# Minibinder mutants against flagellar protein FlbD from Chlamydiia

Target sequence: MIRLTKFTGEEFFLNPDTVKSIEDVGDTVLTLVTGERLLIQESPEKFRKMFIAYKKELYMSALVSPDVPNMMAVQAGHGESNGH

Starting binder: GPDLPRRIRRIVFEEDPDGERLAFVTVSDDMSPEEARRLLPLLARAAAPYGVVEVFVGLDSLISPFSPEIFPNYEELEAEELAAFIAEARRAQ

Structure prediction before any mutation:
């Protein structure tokens, strides 16, 4: 669920997986898979950001290891080693 | 393990609003959470050449993680690229 704001200022919760499409026609319009259309105050970009954040919370994830970092960034202050 | 090609269903790339590339991998419903957890580091390694910073795993039976009608930068691997991705993940075993 994500928290959105109707054009009237009333807050509501929506499952973003029920959204079929999004348009900017001066206002942000969501079209639901049911065919219902909702006007919200959040911009399309803000809605997409909230949707991605919602997805991140639902799935397991792993960071991808970066390329070999330059010498200044990597372990530069780590001169100590535990002997385990 | 040996079932990996049958259990990975879709791999979708999406750019978050900060411009960082994410990969979302959907798997079959018979994959347990423990299997998904073990799969994640293999997928992360396979995703590195795609410029991805984070890989996510979820069930394919859920509503599609992305729609091009909502996410204009949506990309999905086609069959040949999907097979190559899976082969790379298997080499990391």
């Amino acid at each position: 669920m994500i928290r959105l704001t109707k054009f009237t200022g009333e807050e509501f919760f929506l499952n973003p997986d029920t959204v079929k499409s999004i348009e900017d026609v001066g206002d942000t319009v969501l079209t639901l898979v049911t065919g219902e259309r909702l006007l919200i105050q959040e911009s399309p970009e803000k809605f997409r950001k909230m949707f991605i954040a919602y997805k991140k919370e639902l799935y397991m994830s792993a960071l991808v290891s970066p390329d070999v970092p330059n010498m200044m960034a990597v372990q530069a202050g780590h001169g100590e080693s535990n002997g385990h | 393990g040996p079932d990996l090609p049958r259990r990975i269903r879709r791999i979708v790339f999406e750019e978050d609003p900060d411009g960082e590339r994410l990969a979302f991998v959907t798997v079959s419903d018979d994959m347990s959470p423990e299997e998904a957890r073990r799969l994640l580091p293999l997928l992360a390694r396979a995703a590195a050449p795609y410029g991805v910073v984070e890989v996510f795993v979820g069930l394919d039976s859920l509503i599609s993680p992305f729609s091009p009608e909502i996410f204009p930068n949506y990309e999905e691997l086609e069959a040949e690229e999907l097979a190559a991705f899976i082969a790379e993940a298997r080499r990391a075993q």

All structures and binding effects described here are computed, and none has been measured.

## Strand 2, helix 1 and the loop after strand 3

The first mutant combines Thr26Asn and Ser64Lys, and is predicted to bind far better than the starting design. On the binder's strand 2, Thr26 has no stable partner, whereas Asn26 lies against target Tyr59 and hydrogen-bonds to it. In the loop after strand 3, Ser64 only grazes target Asp17 and Lys55. The longer Lys64 rests on Asp17 and hydrogen-bonds to its backbone, while its own backbone bonds to Lys55. Binder Ile63 also gains contact with target Leu58. Either swap could account for the gain, and both are carried forward in the best design so far, the incumbent.

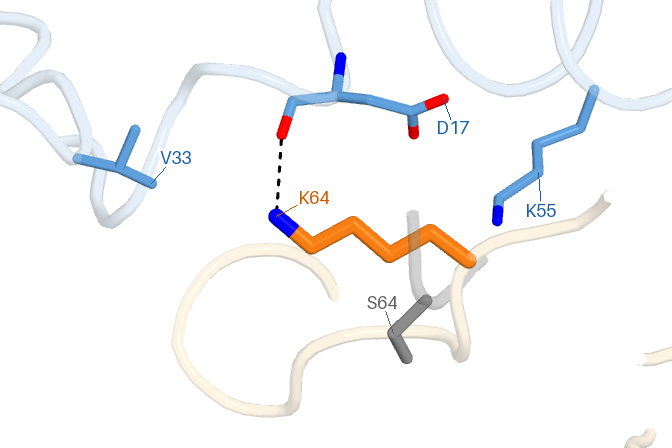
Ser64Lys near target Asp17, Val33 and Lys55, with the old side chain in gray, the new one in orange and target residues in blue. Dashes in these pictures mark polar contacts in a single prediction; the text goes by what most predictions agree on, which may be fewer bonds.

Ala36Arg comes out ahead in the prediction and joins the incumbent. From helix 1, alanine scarcely reaches target Met60, but arginine lies against it. The hydrocarbon stretch of arginine probably helps cover the greasy methionine side chain.

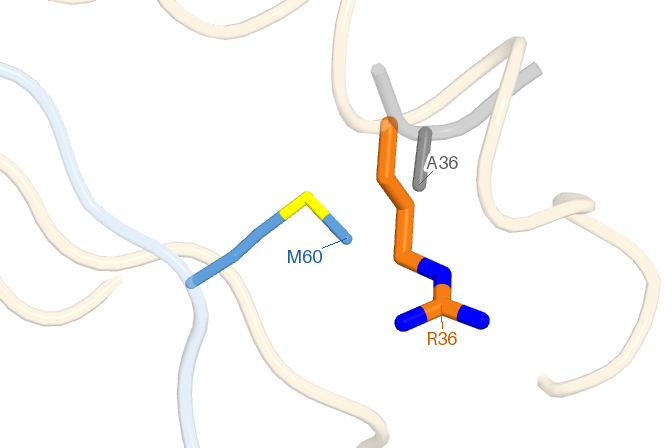
Ala36Arg beside target Met60.

With Ile63Val and Phe71Leu, the modelled interaction gets much weaker, and the incumbent stays. Both swaps shrink hydrophobic side chains in the loop after strand 3. Val63 keeps target Tyr59 but loses Leu58, and Leu71 keeps target Phe51 and Ile52 but loses Arg48. Binder Lys64 also loses its bond to target Asp17. The smaller residues seem to leave this surface less well covered, though their shares of the loss are unknown.

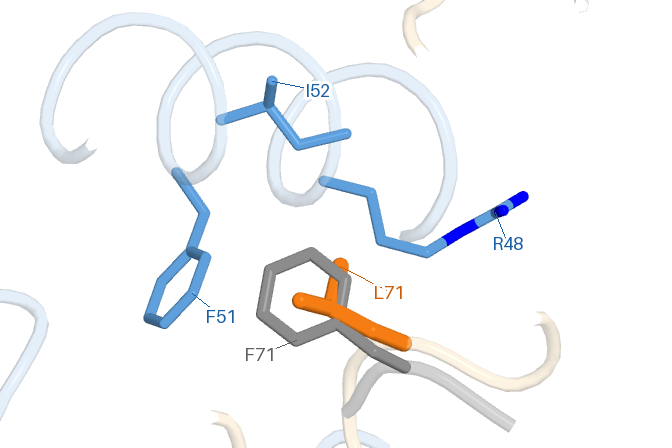
Phe71Leu with target Arg48, Phe51 and Ile52, the old binder superimposed on the new pose.

## The binder's strands and neighbouring loops

Asn26Ser together with Val55Phe is predicted to diminish binding sharply, so neither is kept. Serine, shorter than asparagine, drops the hydrogen bond to target Tyr59. On strand 3, Phe55 preserves the backbone pairing with target Ala62 and adds side-chain contact with Ala62 and Val64. Any benefit from that ring is outweighed, perhaps by the missing bond and by binder Phe24 and Ile63 parting from target Lys56 and Leu58, respectively.

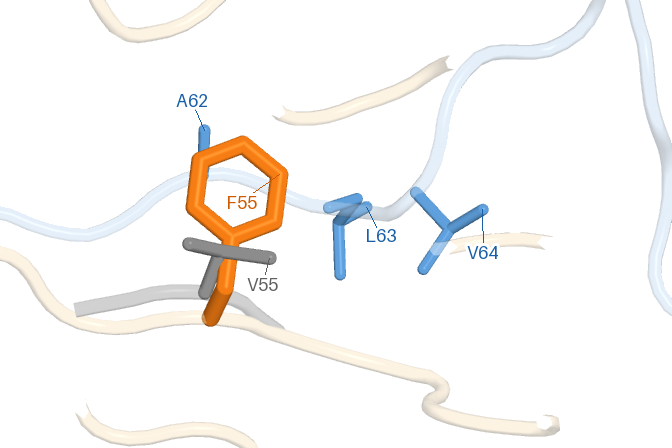
Val55Phe alongside target Ala62, Leu63 and Val64.

The mutant carrying Pro17Gly and Asn26Val falls far behind in the prediction and is discarded. The loop residue Pro17 rests against target Lys49, which the more flexible glycine hardly reaches. Val26 has no polar group to offer target Tyr59, and the contacts of binder Phe24 with target Lys56 and of binder Ile63 with target Leu58 vanish again. The recurrence suggests that Asn26 helps seat its neighbours.

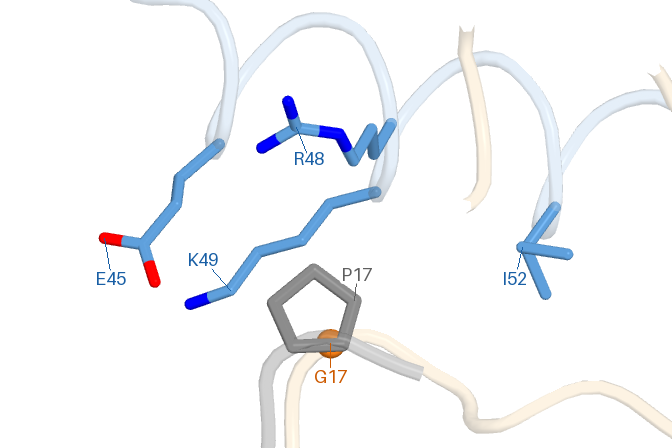
Pro17Gly near target Glu45, Arg48, Lys49 and Ile52.

Val25Ala with Pro68His is predicted to boost binding, and this mutant becomes the incumbent. Position 25, on strand 2, only brushes target Tyr59 before and after, and loop position 68 has no lasting target contact in either form. The gains lie elsewhere: binder Val55 meets target Ala62, binder Phe66 meets target Ile52, and binder Glu69 forms a backbone hydrogen bond with target Ile22. One or both swaps may let the binder settle differently, for instance by freeing the loop from proline's constraint.

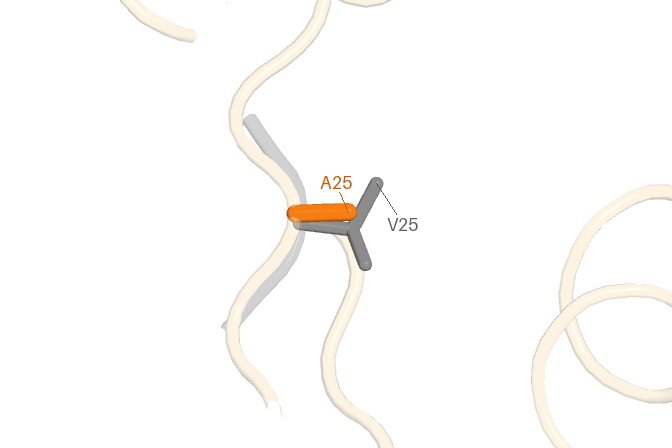
Val25Ala, with no target residue close enough to be drawn.

Pairing Val55Phe with Phe66Ile makes the modelled interaction far weaker, and the incumbent holds. Phe55 keeps its backbone bond to target Ala62 but lacks valine's side-chain contact there. Phe66 lies across target Ile52 and Lys55, whereas Ile66 merely skims Lys55. The bond from binder Glu69 to target Ile22 also goes, as does the contact of binder Ala44 with target Val64. A ring may be too bulky at 55, needed at 66, or both.

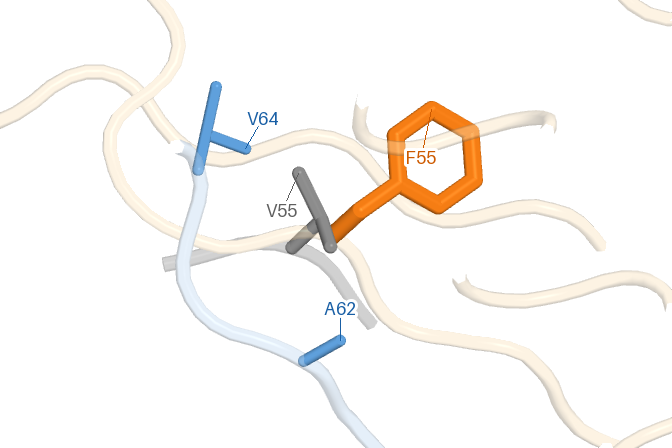
Val55Phe next to target Ala62 and Val64.

Glu14Ala is predicted to bind worse and is not retained. On strand 1, glutamate makes only marginal contact with target Ile52, and alanine makes none that persists. So small a change in contacts does little to explain the result.

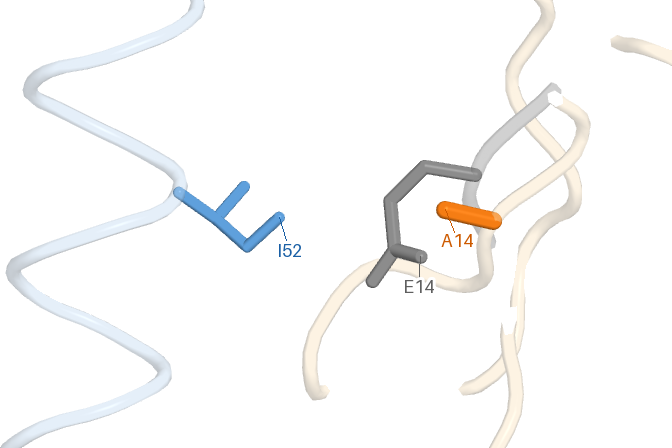
Glu14Ala near target Ile52.

## The Ile70 patch and the surface around target Tyr59

Leu22Ile plus Ile70Gln comes out far behind in the prediction and is set aside. Position 22, on strand 2, stays at the fringe of target Ile52 and Lys56. The loop residue Ile70 nestles among target Val19, Lys20, Ser21 and Phe51, with its backbone bonded to Arg48. Gln70 keeps only the Lys20 contact and a new hydrogen bond to the Val19 backbone, and binder Glu69 unpairs from target Ile22. A polar amide probably suits this partly hydrophobic patch poorly, although the swap at 22 may contribute.

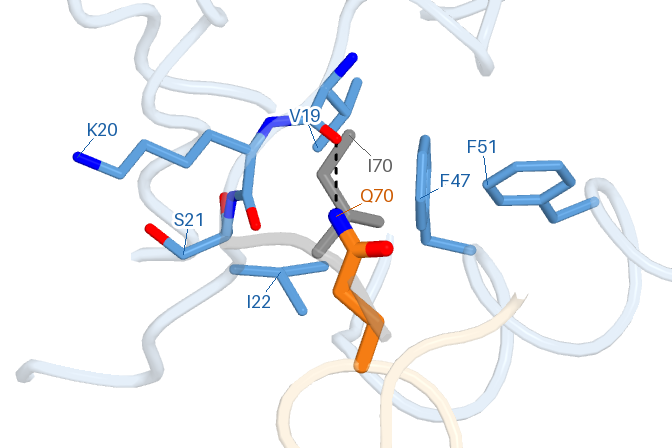
Ile70Gln among target Val19, Lys20, Ser21, Ile22, Phe47 and Phe51.

For Phe66Met with Ile70Tyr, predicted binding is much worse, leaving the incumbent in place. Met66 retains target Lys55 but trades Ile52 for Phe51. Tyr70 abandons the isoleucine's partners for target Ile22 and Pro44, and binder Glu69 loses target Ser21 and Ile22. The loop appears displaced, possibly because the large ring does not fit.

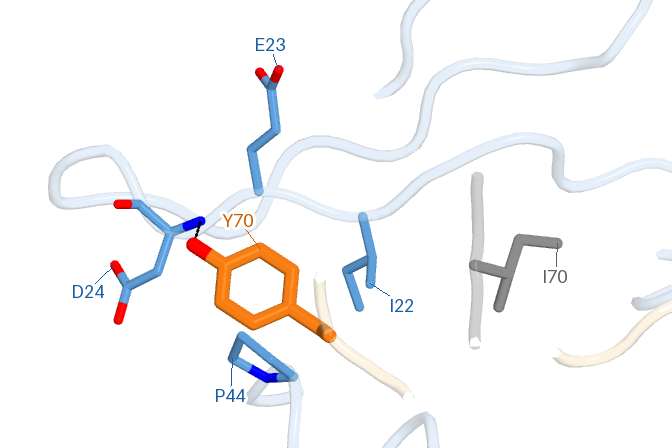
Ile70Tyr with target Ile22, Glu23, Asp24 and Pro44, the old binder superimposed on the new pose.

Val53Ile and Phe56Gln together leave predicted binding about the same, and the incumbent is unchanged. Position 53, just before strand 3, keeps its backbone bond to target Val64. Like the phenylalanine, Gln56 lies against target Lys56 and Tyr59, and it now hydrogen-bonds to target Ser61. Binder Glu54 gives up its own bond to that serine and forms a salt bridge with target Lys56. These exchanges may roughly cancel.

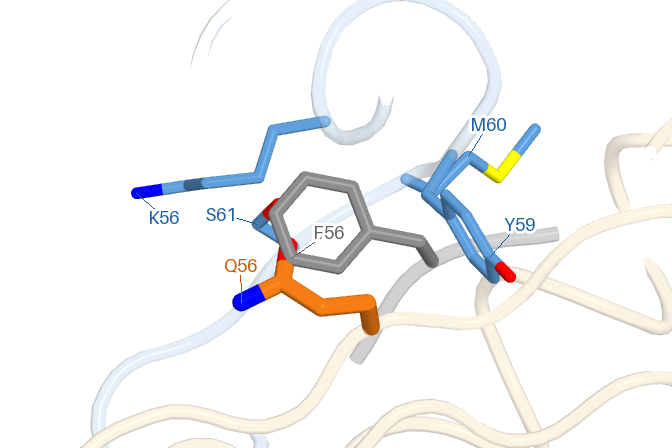
Phe56Gln with target Lys56, Tyr59, Met60 and Ser61.

Phe24His alone is predicted to bind far worse and is dropped. From strand 2, Phe24 lies against target Lys56 and Tyr59. With histidine the complex has no reliable predicted arrangement, so new contacts cannot be assigned. The smaller, more polar ring is presumably a poor partner for the tyrosine and the lysine's hydrocarbon stem.

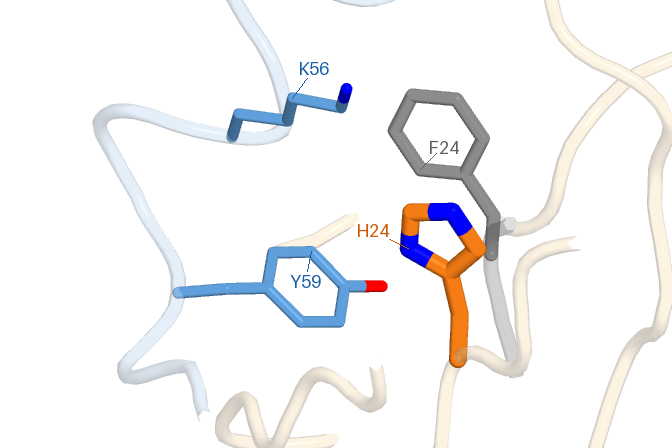
Phe24His beside target Lys56 and Tyr59.

## Backbone pairing at strand 3 and Glu69

The modelled interaction weakens greatly with Glu54Arg and Ile70Phe, and neither is adopted. Arg54 keeps glutamate's hydrogen bond to target Ser61 and its contact with Leu63, and adds Ala62, but brings positive charge near target Lys56. Phe70 reaches further, to target Ile22 and Phe47, yet loses the backbone bond to Arg48. Binder Glu69 again unpairs from target Ile22. The broader contact may come at the cost of loop geometry, though the charge reversal could also matter.

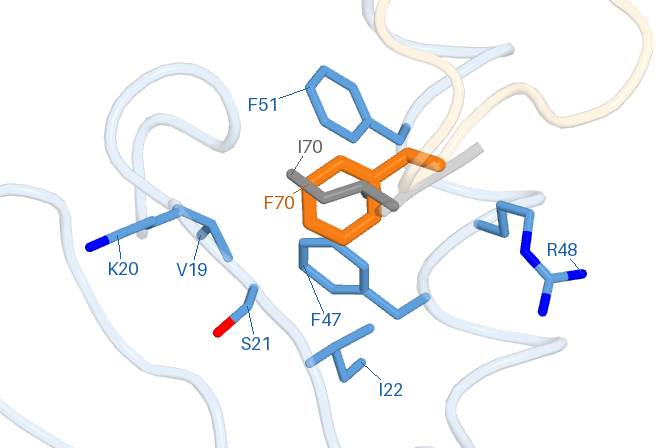
Ile70Phe among target Val19, Lys20, Ser21, Ile22, Phe47, Arg48 and Phe51.

Ser67Pro combined with Glu69Lys comes out behind in the prediction, so the incumbent remains. Ser67 only grazes target Lys20, while Pro67 settles against target Phe51. Lys69 still touches target Ser21 but lacks the backbone bond to Ile22, and binder Lys64, Phe66 and Pro72 lose their holds on target Asp17, Ile52 and Arg48, respectively. Proline's rigidity or the reversed charge may reshape the loop.

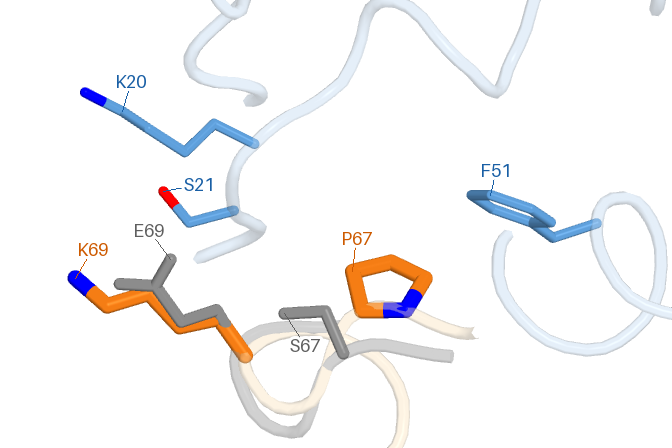
Ser67Pro and Glu69Lys near target Lys20, Ser21 and Phe51.

Val55Thr with Ile70Leu is predicted to diminish binding greatly and is not carried forward. Thr55 keeps the pairing with target Ala62 but replaces valine's nonpolar contact with another hydrogen bond to that backbone. Leu70 retains all of isoleucine's partners and adds target Ile22, yet binder Glu69 loses its bond to that residue. These modest changes only partly explain so large a drop.

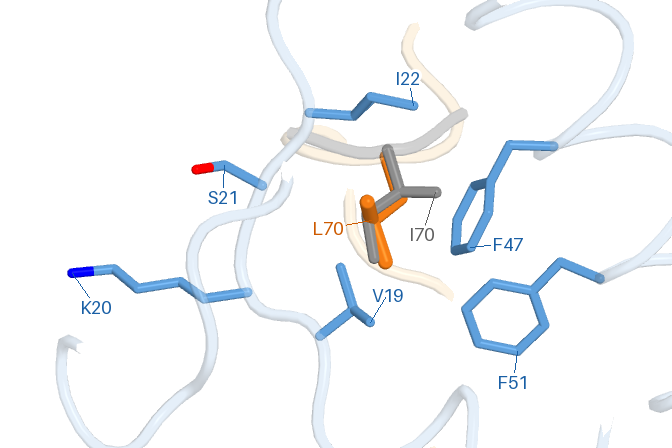
Ile70Leu among target Val19, Lys20, Ser21, Ile22, Phe47 and Phe51.

Phe56Ile puts the mutant far behind in the prediction, and the incumbent stands. Ile56 still meets target Lys56 and Tyr59 but no longer Ser61. Binder Phe24 loses its contact with target Tyr59, and binder Asn26 loses its hydrogen bond to it. Since glutamine is tolerated at 56 alongside Val53Ile, the position seems to need reach or an unbranched base more than an aromatic ring.

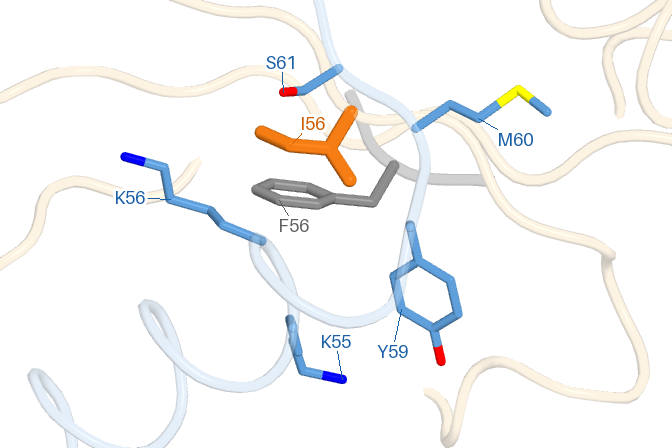
Phe56Ile with target Lys55, Lys56, Tyr59, Met60 and Ser61.

With Ile70Tyr alone, the modelled interaction is much weaker, and the swap is rejected. Tyrosine touches target Ile22 and Phe51 but gives up Val19, Lys20, Ser21 and the backbone bond to Arg48. Binder Glu69 again loses target Ser21 and Ile22. This swap is therefore enough to disturb the loop without Phe66Met.

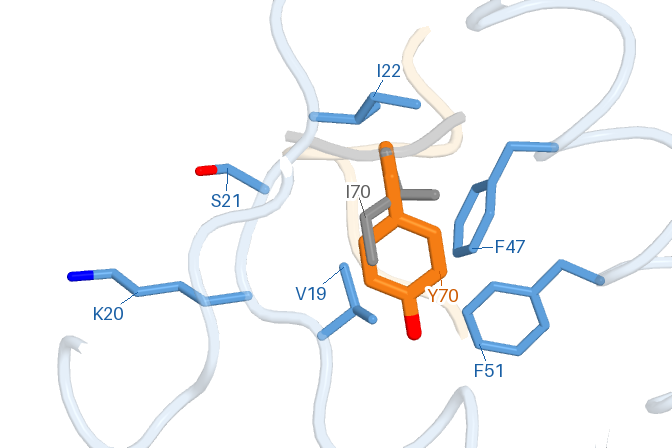
Ile70Tyr among target Val19, Lys20, Ser21, Ile22, Phe47 and Phe51.

Val53Gln comes out level in the prediction and does not displace the incumbent. Glutamine, like valine and isoleucine, holds target Val64 through a backbone hydrogen bond, which probably explains why the side chain matters little.

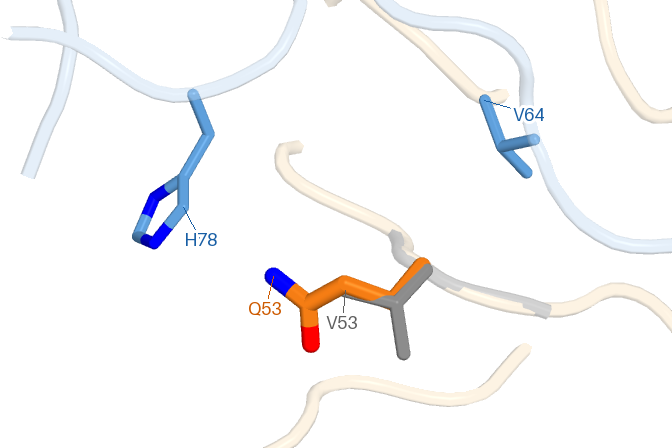
Val53Gln near target Val64 and His78.

The Asn26Val and Val53Glu mutant is predicted to bind much worse and is discarded. Glu53 preserves the backbone bond to target Val64, while Val26 loses both the hydrogen bond and the contact with target Tyr59. Binder Arg36, Ile63 and Lys64 also lose their holds on target Met60, Leu58 and Asp17, respectively. The tolerance at 53 points to Asn26Val as the likelier cause, although an effect of the new charge is not excluded.

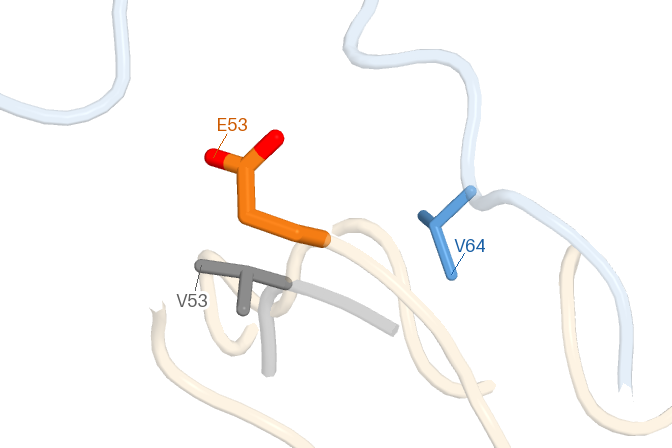
Val53Glu beside target Val64.

## The complete interface

The best design carries Val25Ala, Thr26Asn, Ala36Arg, Ser64Lys and Pro68His. It is predicted to bind far better than the start, and its interface is modelled with confidence.

Final binder: GPDLPRRIRRIVFEEDPDGERLAFANVSDDMSPEERRRLLPLLARAAAPYGVVEVFVGLDSLIKPFSHEIFPNYEELEAEELAAFIAEARRAQ

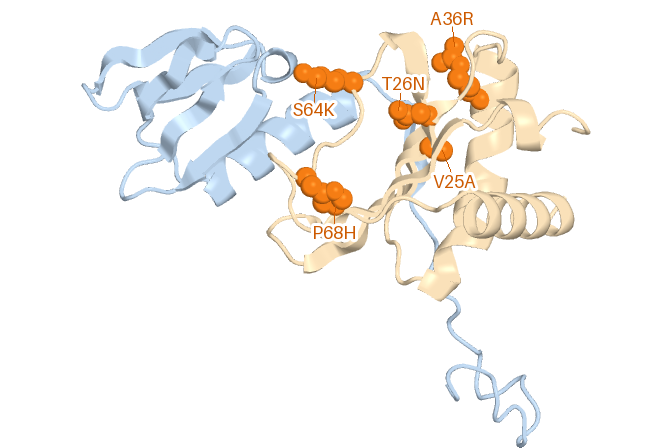
The whole final complex, with the target in pale blue, the binder in pale orange and side chains that differ from the start as orange spheres.

The predictions favor a binder whose positions 53, 55 and 57 pair by backbone with target Val64, Ala62 and Met60. Position 53 accepts valine, isoleucine or glutamine, while 55 appears to prefer a small, nonpolar valine. Helix 1 covers this target strand, with a long arginine at 36 favored against Met60. Around target Tyr59 and Lys56, the preferred binder residues are a hydrophobic ring at 24, a hydrogen-bonding asparagine at 26, and phenylalanine or possibly glutamine at 56.

In the binder's loop after strand 3, the predictions favor Lys64 reaching target Asp17, and the sizeable hydrophobic residues Ile63, Phe66 and Phe71 along the target helix from Arg48 to Leu58. They also favor isoleucine at 70: every mutant that replaces it falls far behind and loses the backbone bond between binder Glu69 and target Ile22. The clearest swaps to avoid, each predicted to weaken binding on its own, are Phe24His, Phe56Ile, Ile70Tyr and, less severely, Glu14Ala. Removing Asn26 or shrinking the loop's hydrophobic residues is also disfavored, though that evidence comes only from paired swaps.